Designing a minibinder against a Thalassotalea universal stress protein

The target is a nucleotide-binding universal stress protein of the UspA family from Thalassotalea, or possibly one domain of it.

Target sequence: MAKQLYVVGVDGSEWSKRAVNRAISLAAETGADVNLVYAYEYTSGNPLATKGIIPDSVDKVAEEKNIIDTILQPMVESAATPSVKASCVVLWGEPVEKIHYYVKETKASMLFVGRRGRSRIADLVLGSVANKLAHYSGIPVVLVP

The starting minibinder has 83 residues: MVKVYVEEDEDGDPYLKIEKEDGKVKTIELIINKNKEIIAEDEDFDPIIVFASGNKEKGLEAVKLVVKHIVKEKEEEEEEEEQ

A model of the two together, with the target as the first chain:
């Protein structure tokens, strides 16, 4: 039968690490695969943009590699067991929108997020963003303290 | 083997019934609020919060799964310490 998939929203915080650890540890018992997902949002808050210098393009390949190498892959290596397939994924855009779409497209069975992340993922618990994810995803969202 | 069940008390309020490997039984009260959050609170672990995403049954199953896992981890840690 189809293998279950857990998605973990990651922002590099200690709470993201705990969420990754919880998801992978559970997956070892349930046989699920795990995808660590980092949503990179490029915004006009870039210092170059405020000085009137707007880059024509961002080197997405280099940025994705940096995020995987410095944030995602170390969490996989720290938490992974031989029996759990854990993958690293970088999305480009607004975190709630992109994670919601990703969860839907991959048919993930659960989403794990840290409670006190450093970014908009932390705000999911307290605002309309969390309600949108919970309302539209159709899957449980586990908050890991 | 640890077993976890969702049951309802006399008032219809849900709780978790946990049967540990040693046969001891523990209960954990569930709080289900208007925001579709299901909260399991206990003195032995940090609160577990699950957004049910408009599906109470899937949310309860997720809570059961996570609680079962945490209880199993704690029992395994205790056994290793005792030898």
């Amino acid at each position: 039968m189809a293998k279950q998939l857990y998605v973990v929203g990651v922002d590099g915080s200690e709470w993201s690490k705990r969420a990754v650890n919880r998801a992978i540890s559970l997956a070892a018992e349930t046989g699920a695969d795990v995808n660590l997902v980092y949503a990179y949002e490029y915004t006009s808050g870039n210092p170059l943009a405020t000085k009137g210098i707007i880059p024509d393009s961002v080197d997405k390949v280099a940025e994705e590699k940096n995020i995987i190498d410095t944030i995602l892959q170390p969490m996989v290596e720290s938490a992974a067991t031989p029996s759990v397939k854990a993958s690293c994924v970088v999305l480009w855009g607004e975190p709630v929108e992109k994670i919601h779409y990703y969860v839907k497209e991959t048919k993930a069975s659960m989403l794990f997020v840290g409670r006190r992340g450093r970014s908009r993922i932390a705000d999911l618990v307290l605002g309309s963003v969390a309600n949108k994810l919970a309302h539209y995803s159709g899957i449980p969202v586990v908050l890991v303290p | 083997m640890v077993k976890v069940y969702v049951e309802e008390d006399e008032d219809g309020d849900p709780y978790l019934k946990i049967e540990k490997e040693d046969g001891k039984v523990k209960t954990i009260e569930l709080i289900i609020n208007k925001n579709k959050e299901i909260i399991a609170e206990d003195e032995d672990f940090d609160p577990i919060i699950v957004f049910a995403s408009g599906n109470k049954e899937k949310g309860l199953e997720a809570v059961k799964l996570v609680v079962k896992h945490i209880v199993k981890e704690k029992e395994e840690e205790e056994e290793e310490e005792e030898q």

The site includes the target's Val141 to Leu143 strand, the neighbouring loop residues Pro140 and Pro145, and helical surfaces around Arg22 to Glu29 and Ala134 to His135. The binder pairs a strand with the target's strand and lays a helix alongside. All structures and binding changes here come from computer prediction, not from measurement.

Each variant is compared with the baseline, the best design up to that point. Substitutions are always in the binder.

1. A62G removes the methyl group that the binder's helical Ala62 rests against the target's Pro140. The variant is far less likely to bind, by the model, which cannot place it reliably. Glycine probably both gives up a nonpolar contact and loosens the helix.

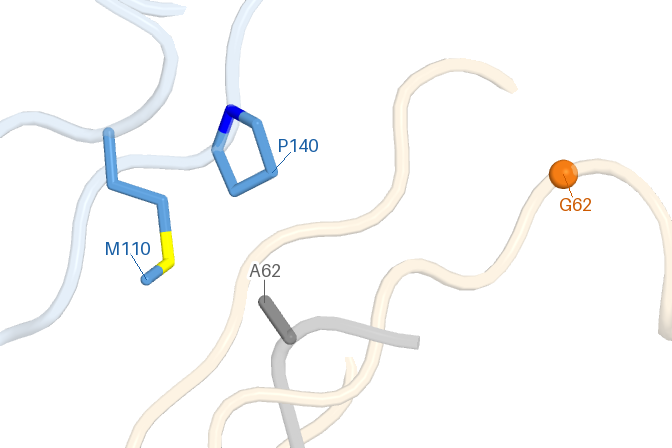
A62G near the target's Met110 and Pro140, overlaid on the baseline's pose, with the old side chain gray, the new one orange and target residues blue. Each close-up shows one of several predicted models, with close polar atoms joined by dashes; the text follows the consensus of the predictions, so the two can differ.

2. A62Q+I70W enlarges two helix residues: Ala62, against the target's Pro140, and Ile70, against its Arg22. The pair is predicted to diminish binding greatly. No dependable arrangement emerges. Crowding is plausible, though either substitution could be responsible.

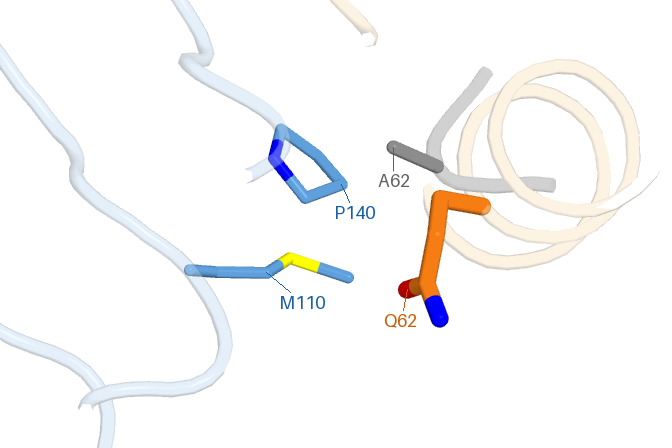
A62Q with the target's Met110 and Pro140.

3. S53E+L65E introduces two acids. The binder's loop residue Ser53 hydrogen-bonds to the target backbone at Ala134 and Ile139, while helical Leu65 lies against the target's Leu26 and Thr30. This is expected to hurt binding. Glu53 only grazes the target's Ala134 and His135, and Glu65 makes little contact with the leucine's former partners. The lost hydrogen bonds and nonpolar contact seem to outweigh a new salt bridge from the binder's Glu73 to the target's Arg22.

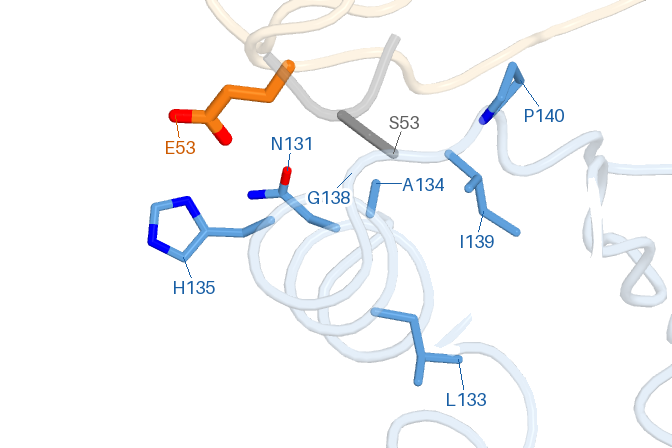
S53E among target residues including Ala134, His135, Gly138 and Ile139.

4. V50I+E73L changes strand residue Val50, which contacts the target's Pro140 and Val142, and helical Glu73, which hydrogen-bonds to its Ser25. Predicted binding is essentially unchanged, so the baseline stays. Ile50 keeps the Val142 contact, and Leu73 merely brushes Ser25. A slightly larger branched side chain appears tolerable at position 50, and the hydrogen bond may be dispensable.

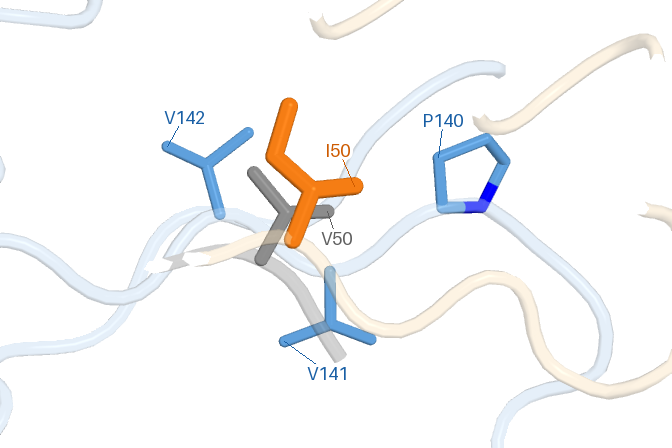
V50I beside the target's Pro140, Val141 and Val142.

5. E37Q+F51I alters two strand residues. Glu37 has no lasting target contact, whereas Phe51 leans on the target's Ala134 and Leu143 and makes a backbone hydrogen bond with its Val141. The model finds binding about as likely as before, and neither substitution is kept. Gln37 stays clear, while Ile51 retains the backbone bond and nestles against Val141 and Leu143. Strand pairing may matter more here than an aromatic ring.

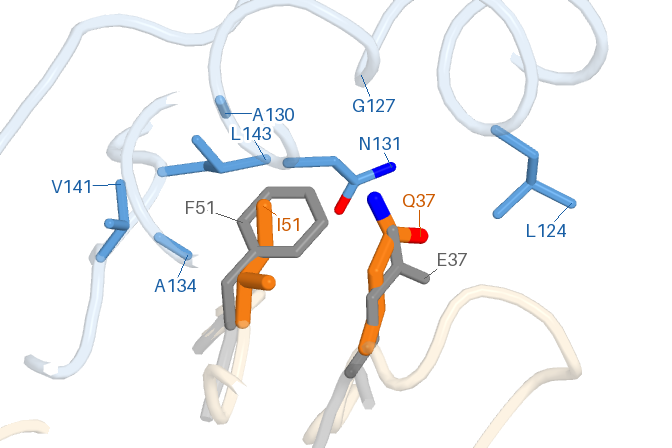
F51I and E37Q, with target residues including Ala134, Val141 and Leu143.

6. F51H+K72R replaces that same phenylalanine and helical Lys72, which forms a salt bridge with the target's Glu29. The combination is computed to be favorable and becomes the baseline. His51 preserves the backbone bond to the target's Val141 but loses the phenylalanine's close packing, and Arg72 hardly reaches Glu29. These contacts do not explain the gain, and neither substitution can be credited alone.

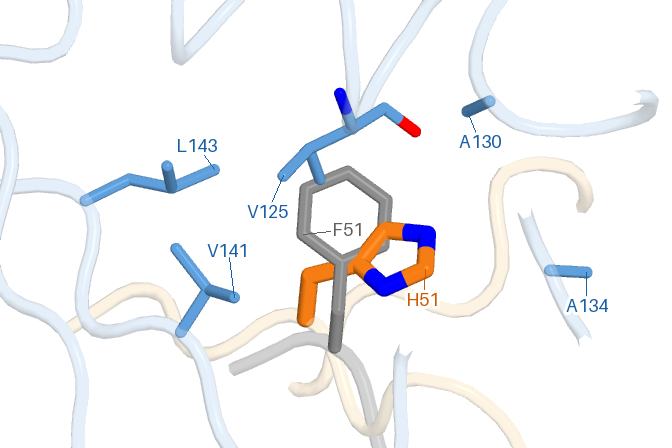
F51H with target residues including Ala134, Val141 and Leu143.

7. G59W+R72N changes helix residues that lightly touch the target, Gly59 at its Pro140 and Arg72 at its Glu29. Together they are expected to hurt binding badly. Both replacements make similarly faint contact, and the binder's Val50 loses its hold on the target's Val142. Tryptophan's bulk might shift the neighbouring strand, although losing the positive charge near Glu29 could also matter.

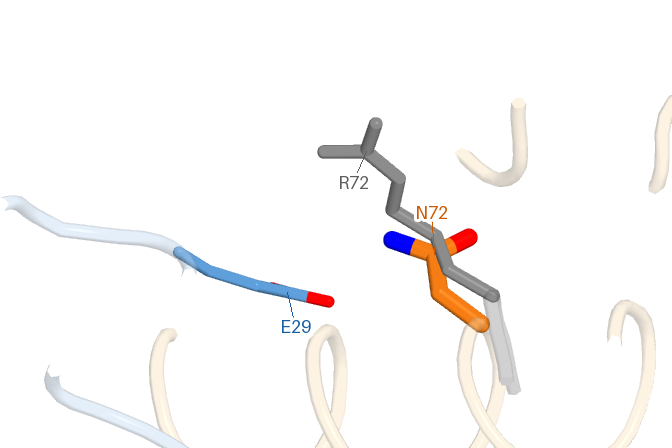
R72N opposite the target's Glu29.

8. D13F puts an aromatic ring in place of Asp13, a strand residue without persistent target contact. By the model, this variant is less likely to bind. Phe13 is also away from the target, yet the binder's Val50 loses contact with the target's Pro140, and its Ser53 switches a hydrogen bond from the target's Ile139 to Gly138. Any effect is presumably indirect.

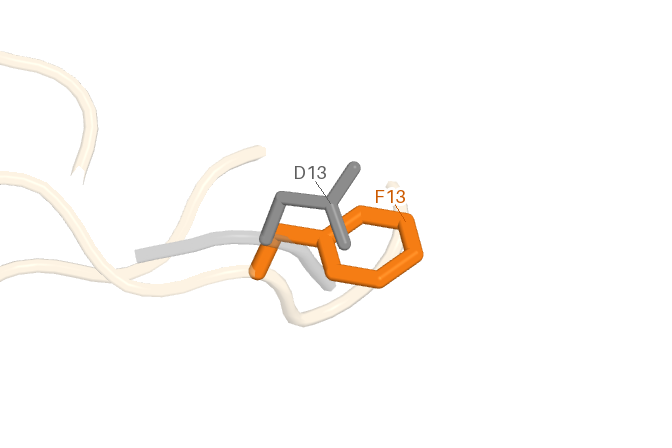
D13F, with no target residue near enough to draw.

9. L65F enlarges helical Leu65, which in this baseline skims the target's Leu26 and Met110. A steep drop in binding is predicted, and the model finds no trustworthy placement. A rigid ring may fit this space poorly. Together with the earlier glutamate variant, this suggests that both shape and nonpolar character count here.

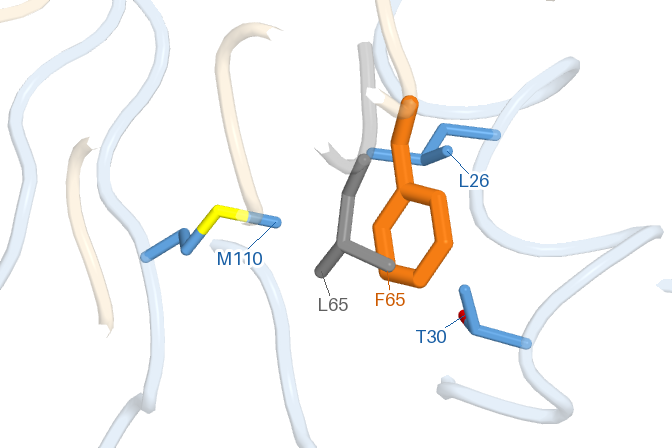
L65F near the target's Leu26, Thr30 and Met110.

10. H69T shortens helical His69, which hydrogen-bonds to the target's Ser25 and Glu29 and also contacts its Leu26. The substitution is predicted to boost binding and is carried forward. Thr69 still sits against Ser25 and Leu26 but now hydrogen-bonds to the target's Arg22. The binder's Asp46 and Ile48 gain contact with the target's Pro145, and its Ala62 with Met110, although its Val50 leaves Pro140. The smaller side chain may let the binder settle more snugly.

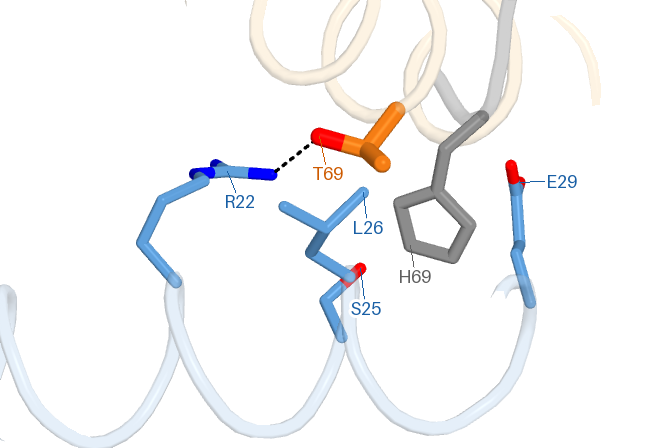
H69T with the target's Arg22, Ser25, Leu26 and Glu29.

11. E37P+P47S adds one proline and removes another. Strand residue Glu37 now brushes the target's Leu124, and loop residue Pro47 hydrogen-bonds through its backbone to the target's Arg115. The result is computed to be strongly unfavorable. Pro37 meets the target's Leu126, but Ser47 loses the hydrogen bond, and the binder's Ile48 comes away from the target's Pro145. Proline may distort the strand, or serine may leave the loop too flexible.

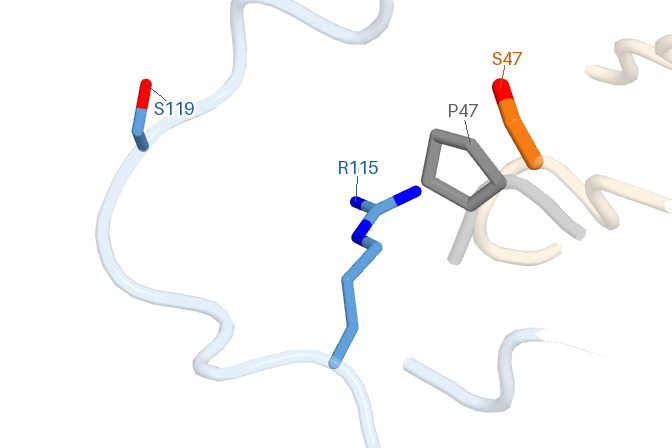
P47S beside the target's Arg115 and Ser119.

12. N35L+S53F makes two loop residues hydrophobic. Asn35 grazes the target's Asn131, and Ser53 hydrogen-bonds to its backbone at Ala134 and Ile139. The model rates binding as much less likely. Leu35 makes no lasting contact, and Phe53 rests on the target's His135 without those bonds. Losing the small hydroxyl side chain is a plausible cause, though it is not tested alone.

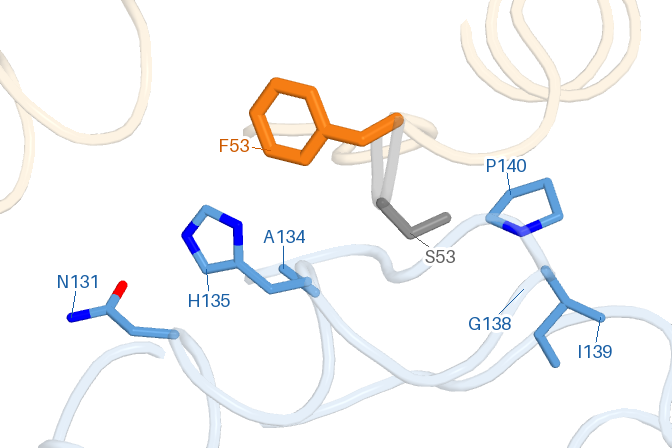
S53F among target residues including Ala134, His135 and Ile139.

13. K34R+V50T changes Lys34, a loop residue with no steady target contact, and Val50, which sits against the target's Val142. This pair is predicted to diminish binding sharply. Arg34 remains unengaged, while Thr50 only skims the target from Pro140 to Val142. Since isoleucine was tolerated earlier, the likelier culprit is a polar hydroxyl on this nonpolar patch.

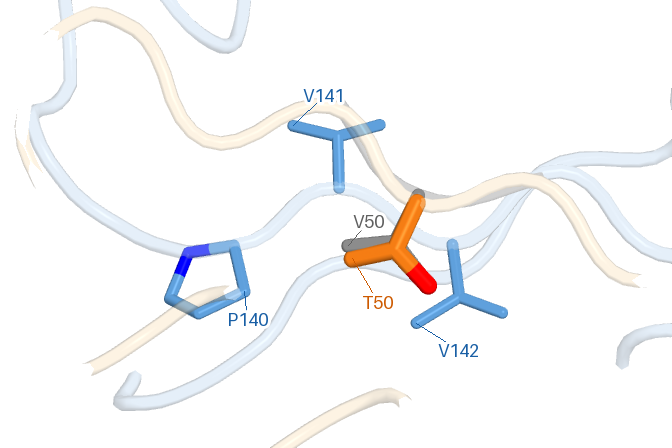
V50T beside the target's Pro140, Val141 and Val142.

14. D46W+V66K replaces loop residue Asp46, against the target's Pro145, and helical Val66, against its Arg22 and Val142. The substitutions are expected to hurt binding severely, and the variant's position is uncertain. Lysine would bring a positive charge close to both an arginine and a nonpolar surface, but tryptophan's bulk could also be responsible.

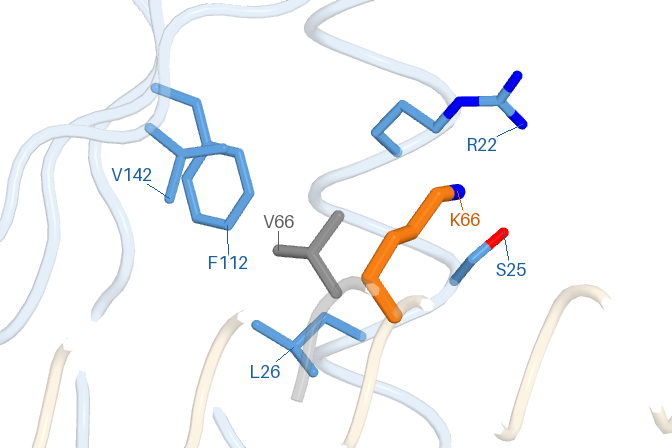
V66K with target residues including Arg22, Leu26 and Val142.

15. K36T+K68R changes strand residue Lys36, which has no regular target contact, and helical Lys68, which just reaches the target's Glu29. This variant is more likely to bind, by the model, and both substitutions join the baseline. Thr36 stays off the target, while Arg68 forms a salt bridge with Glu29. The binder's Lys58 gains a hydrogen bond to the backbone of the target's Gly138, and its Ser53 shifts toward the target's His135, losing the bond to Ala134. The salt bridge is an attractive explanation, but Thr36 may contribute.

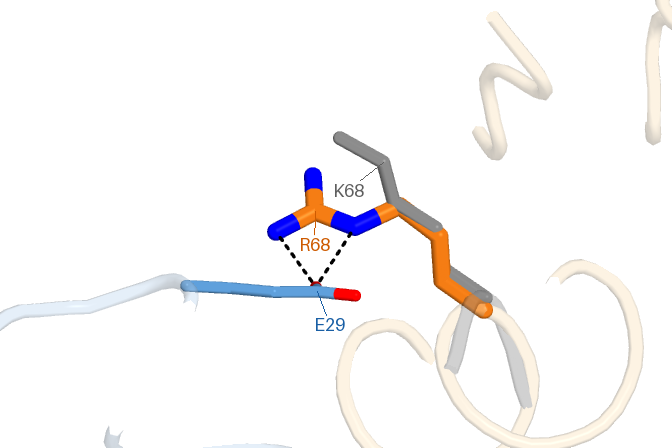
K68R opposite the target's Glu29.

16. I70V trims one carbon from helical Ile70, which lies against the target's Arg22. Even so, the change is computed to be highly unfavorable, with no reliable placement. Isoleucine may be just long enough to cover the nonpolar stem of the arginine, and valine also suits helices less well.

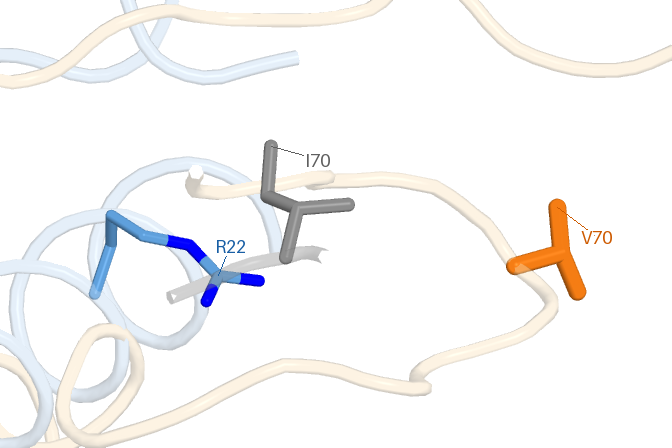
I70V by the target's Arg22, overlaid on the baseline's pose.

17. I38L moves the side-chain branch of Ile38, a strand residue that does not consistently touch the target. The model expects this to hurt binding. Leu38 stays away too, but the binder's His51 loses contact with the target's Gly127, its Lys58 loses the bond to Gly138, and its Ser53 returns toward the target's Ile139. Altered packing within the binder may reach the interface.

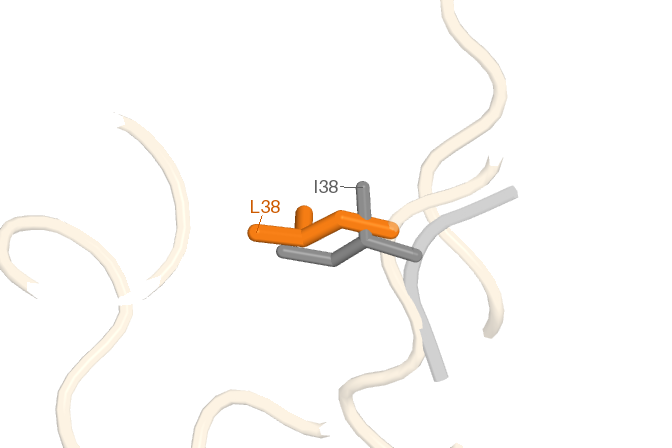
I38L, with no target residue close enough to show.

18. E8K+S53K places lysines at strand residue Glu8, which has no stable target contact, and at Ser53, now against the target's His135. Binding becomes far less likely, by the model, and no convincing complex emerges. As with glutamate and phenylalanine, a larger residue may not fit at position 53, although the charge reversal at position 8 could contribute.

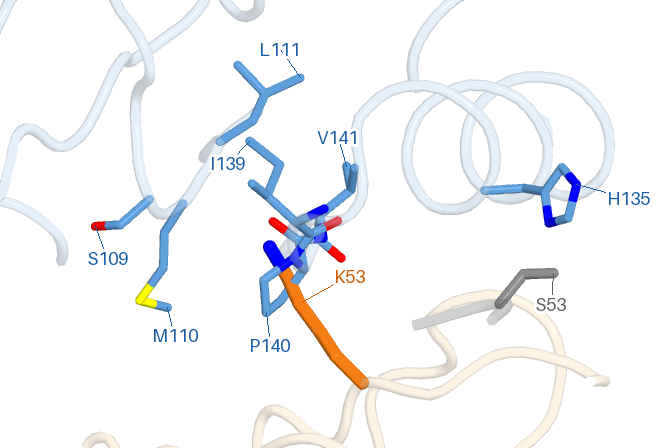
S53K near target residues including His135, Ile139 and Pro140, overlaid on the baseline's pose.

The best design is variant 15, which carries K36T+F51H+K68R+H69T+K72R. It is predicted to be far more likely to bind than the starting design, and its interface is modelled with confidence.

Final sequence: MVKVYVEEDEDGDPYLKIEKEDGKVKTIELIINKNTEIIAEDEDFDPIIVHASGNKEKGLEAVKLVVRTIVREKEEEEEEEEQ

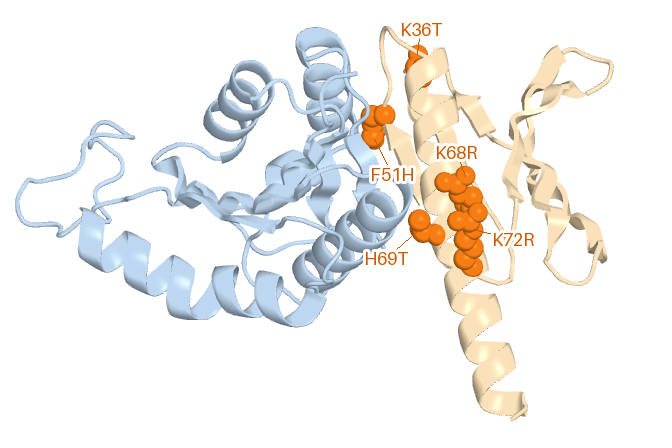
The final complex, with the target pale blue, the binder pale orange and side chains that differ from the start as orange spheres.

The predictions favor a binder that pairs its backbone at positions 49 and 51 with the target's Leu143 and Val141, with a branched nonpolar residue at 50 against the target's Val142. Position 51 accepts several side chains, and the final histidine lies against the target's Gly127, Ala130, Asn131 and Leu143. In the flanking binder loops, Pro47 and the small Ser53 seem worth keeping, although both were changed only alongside other substitutions.

Along the binder helix, the predictions favor closely fitting side chains: Ala62 at the target's Pro140, Leu65 at its Leu26, and Ile70, probably with Val66, at its Arg22. Position 69 does better with a small threonine, which hydrogen-bonds to that arginine, than with histidine. Arginines at 68 and 72 both form salt bridges with the target's Glu29 in the final model, though neither was introduced alone.

The clearest things to avoid are glycine at 62, phenylalanine at 65 and valine at 70. Bulk at 53, polarity at 50 and charge at 65 or 66 also look risky. Even binder positions away from the target, such as 13 and 38, can lower predicted binding when changed.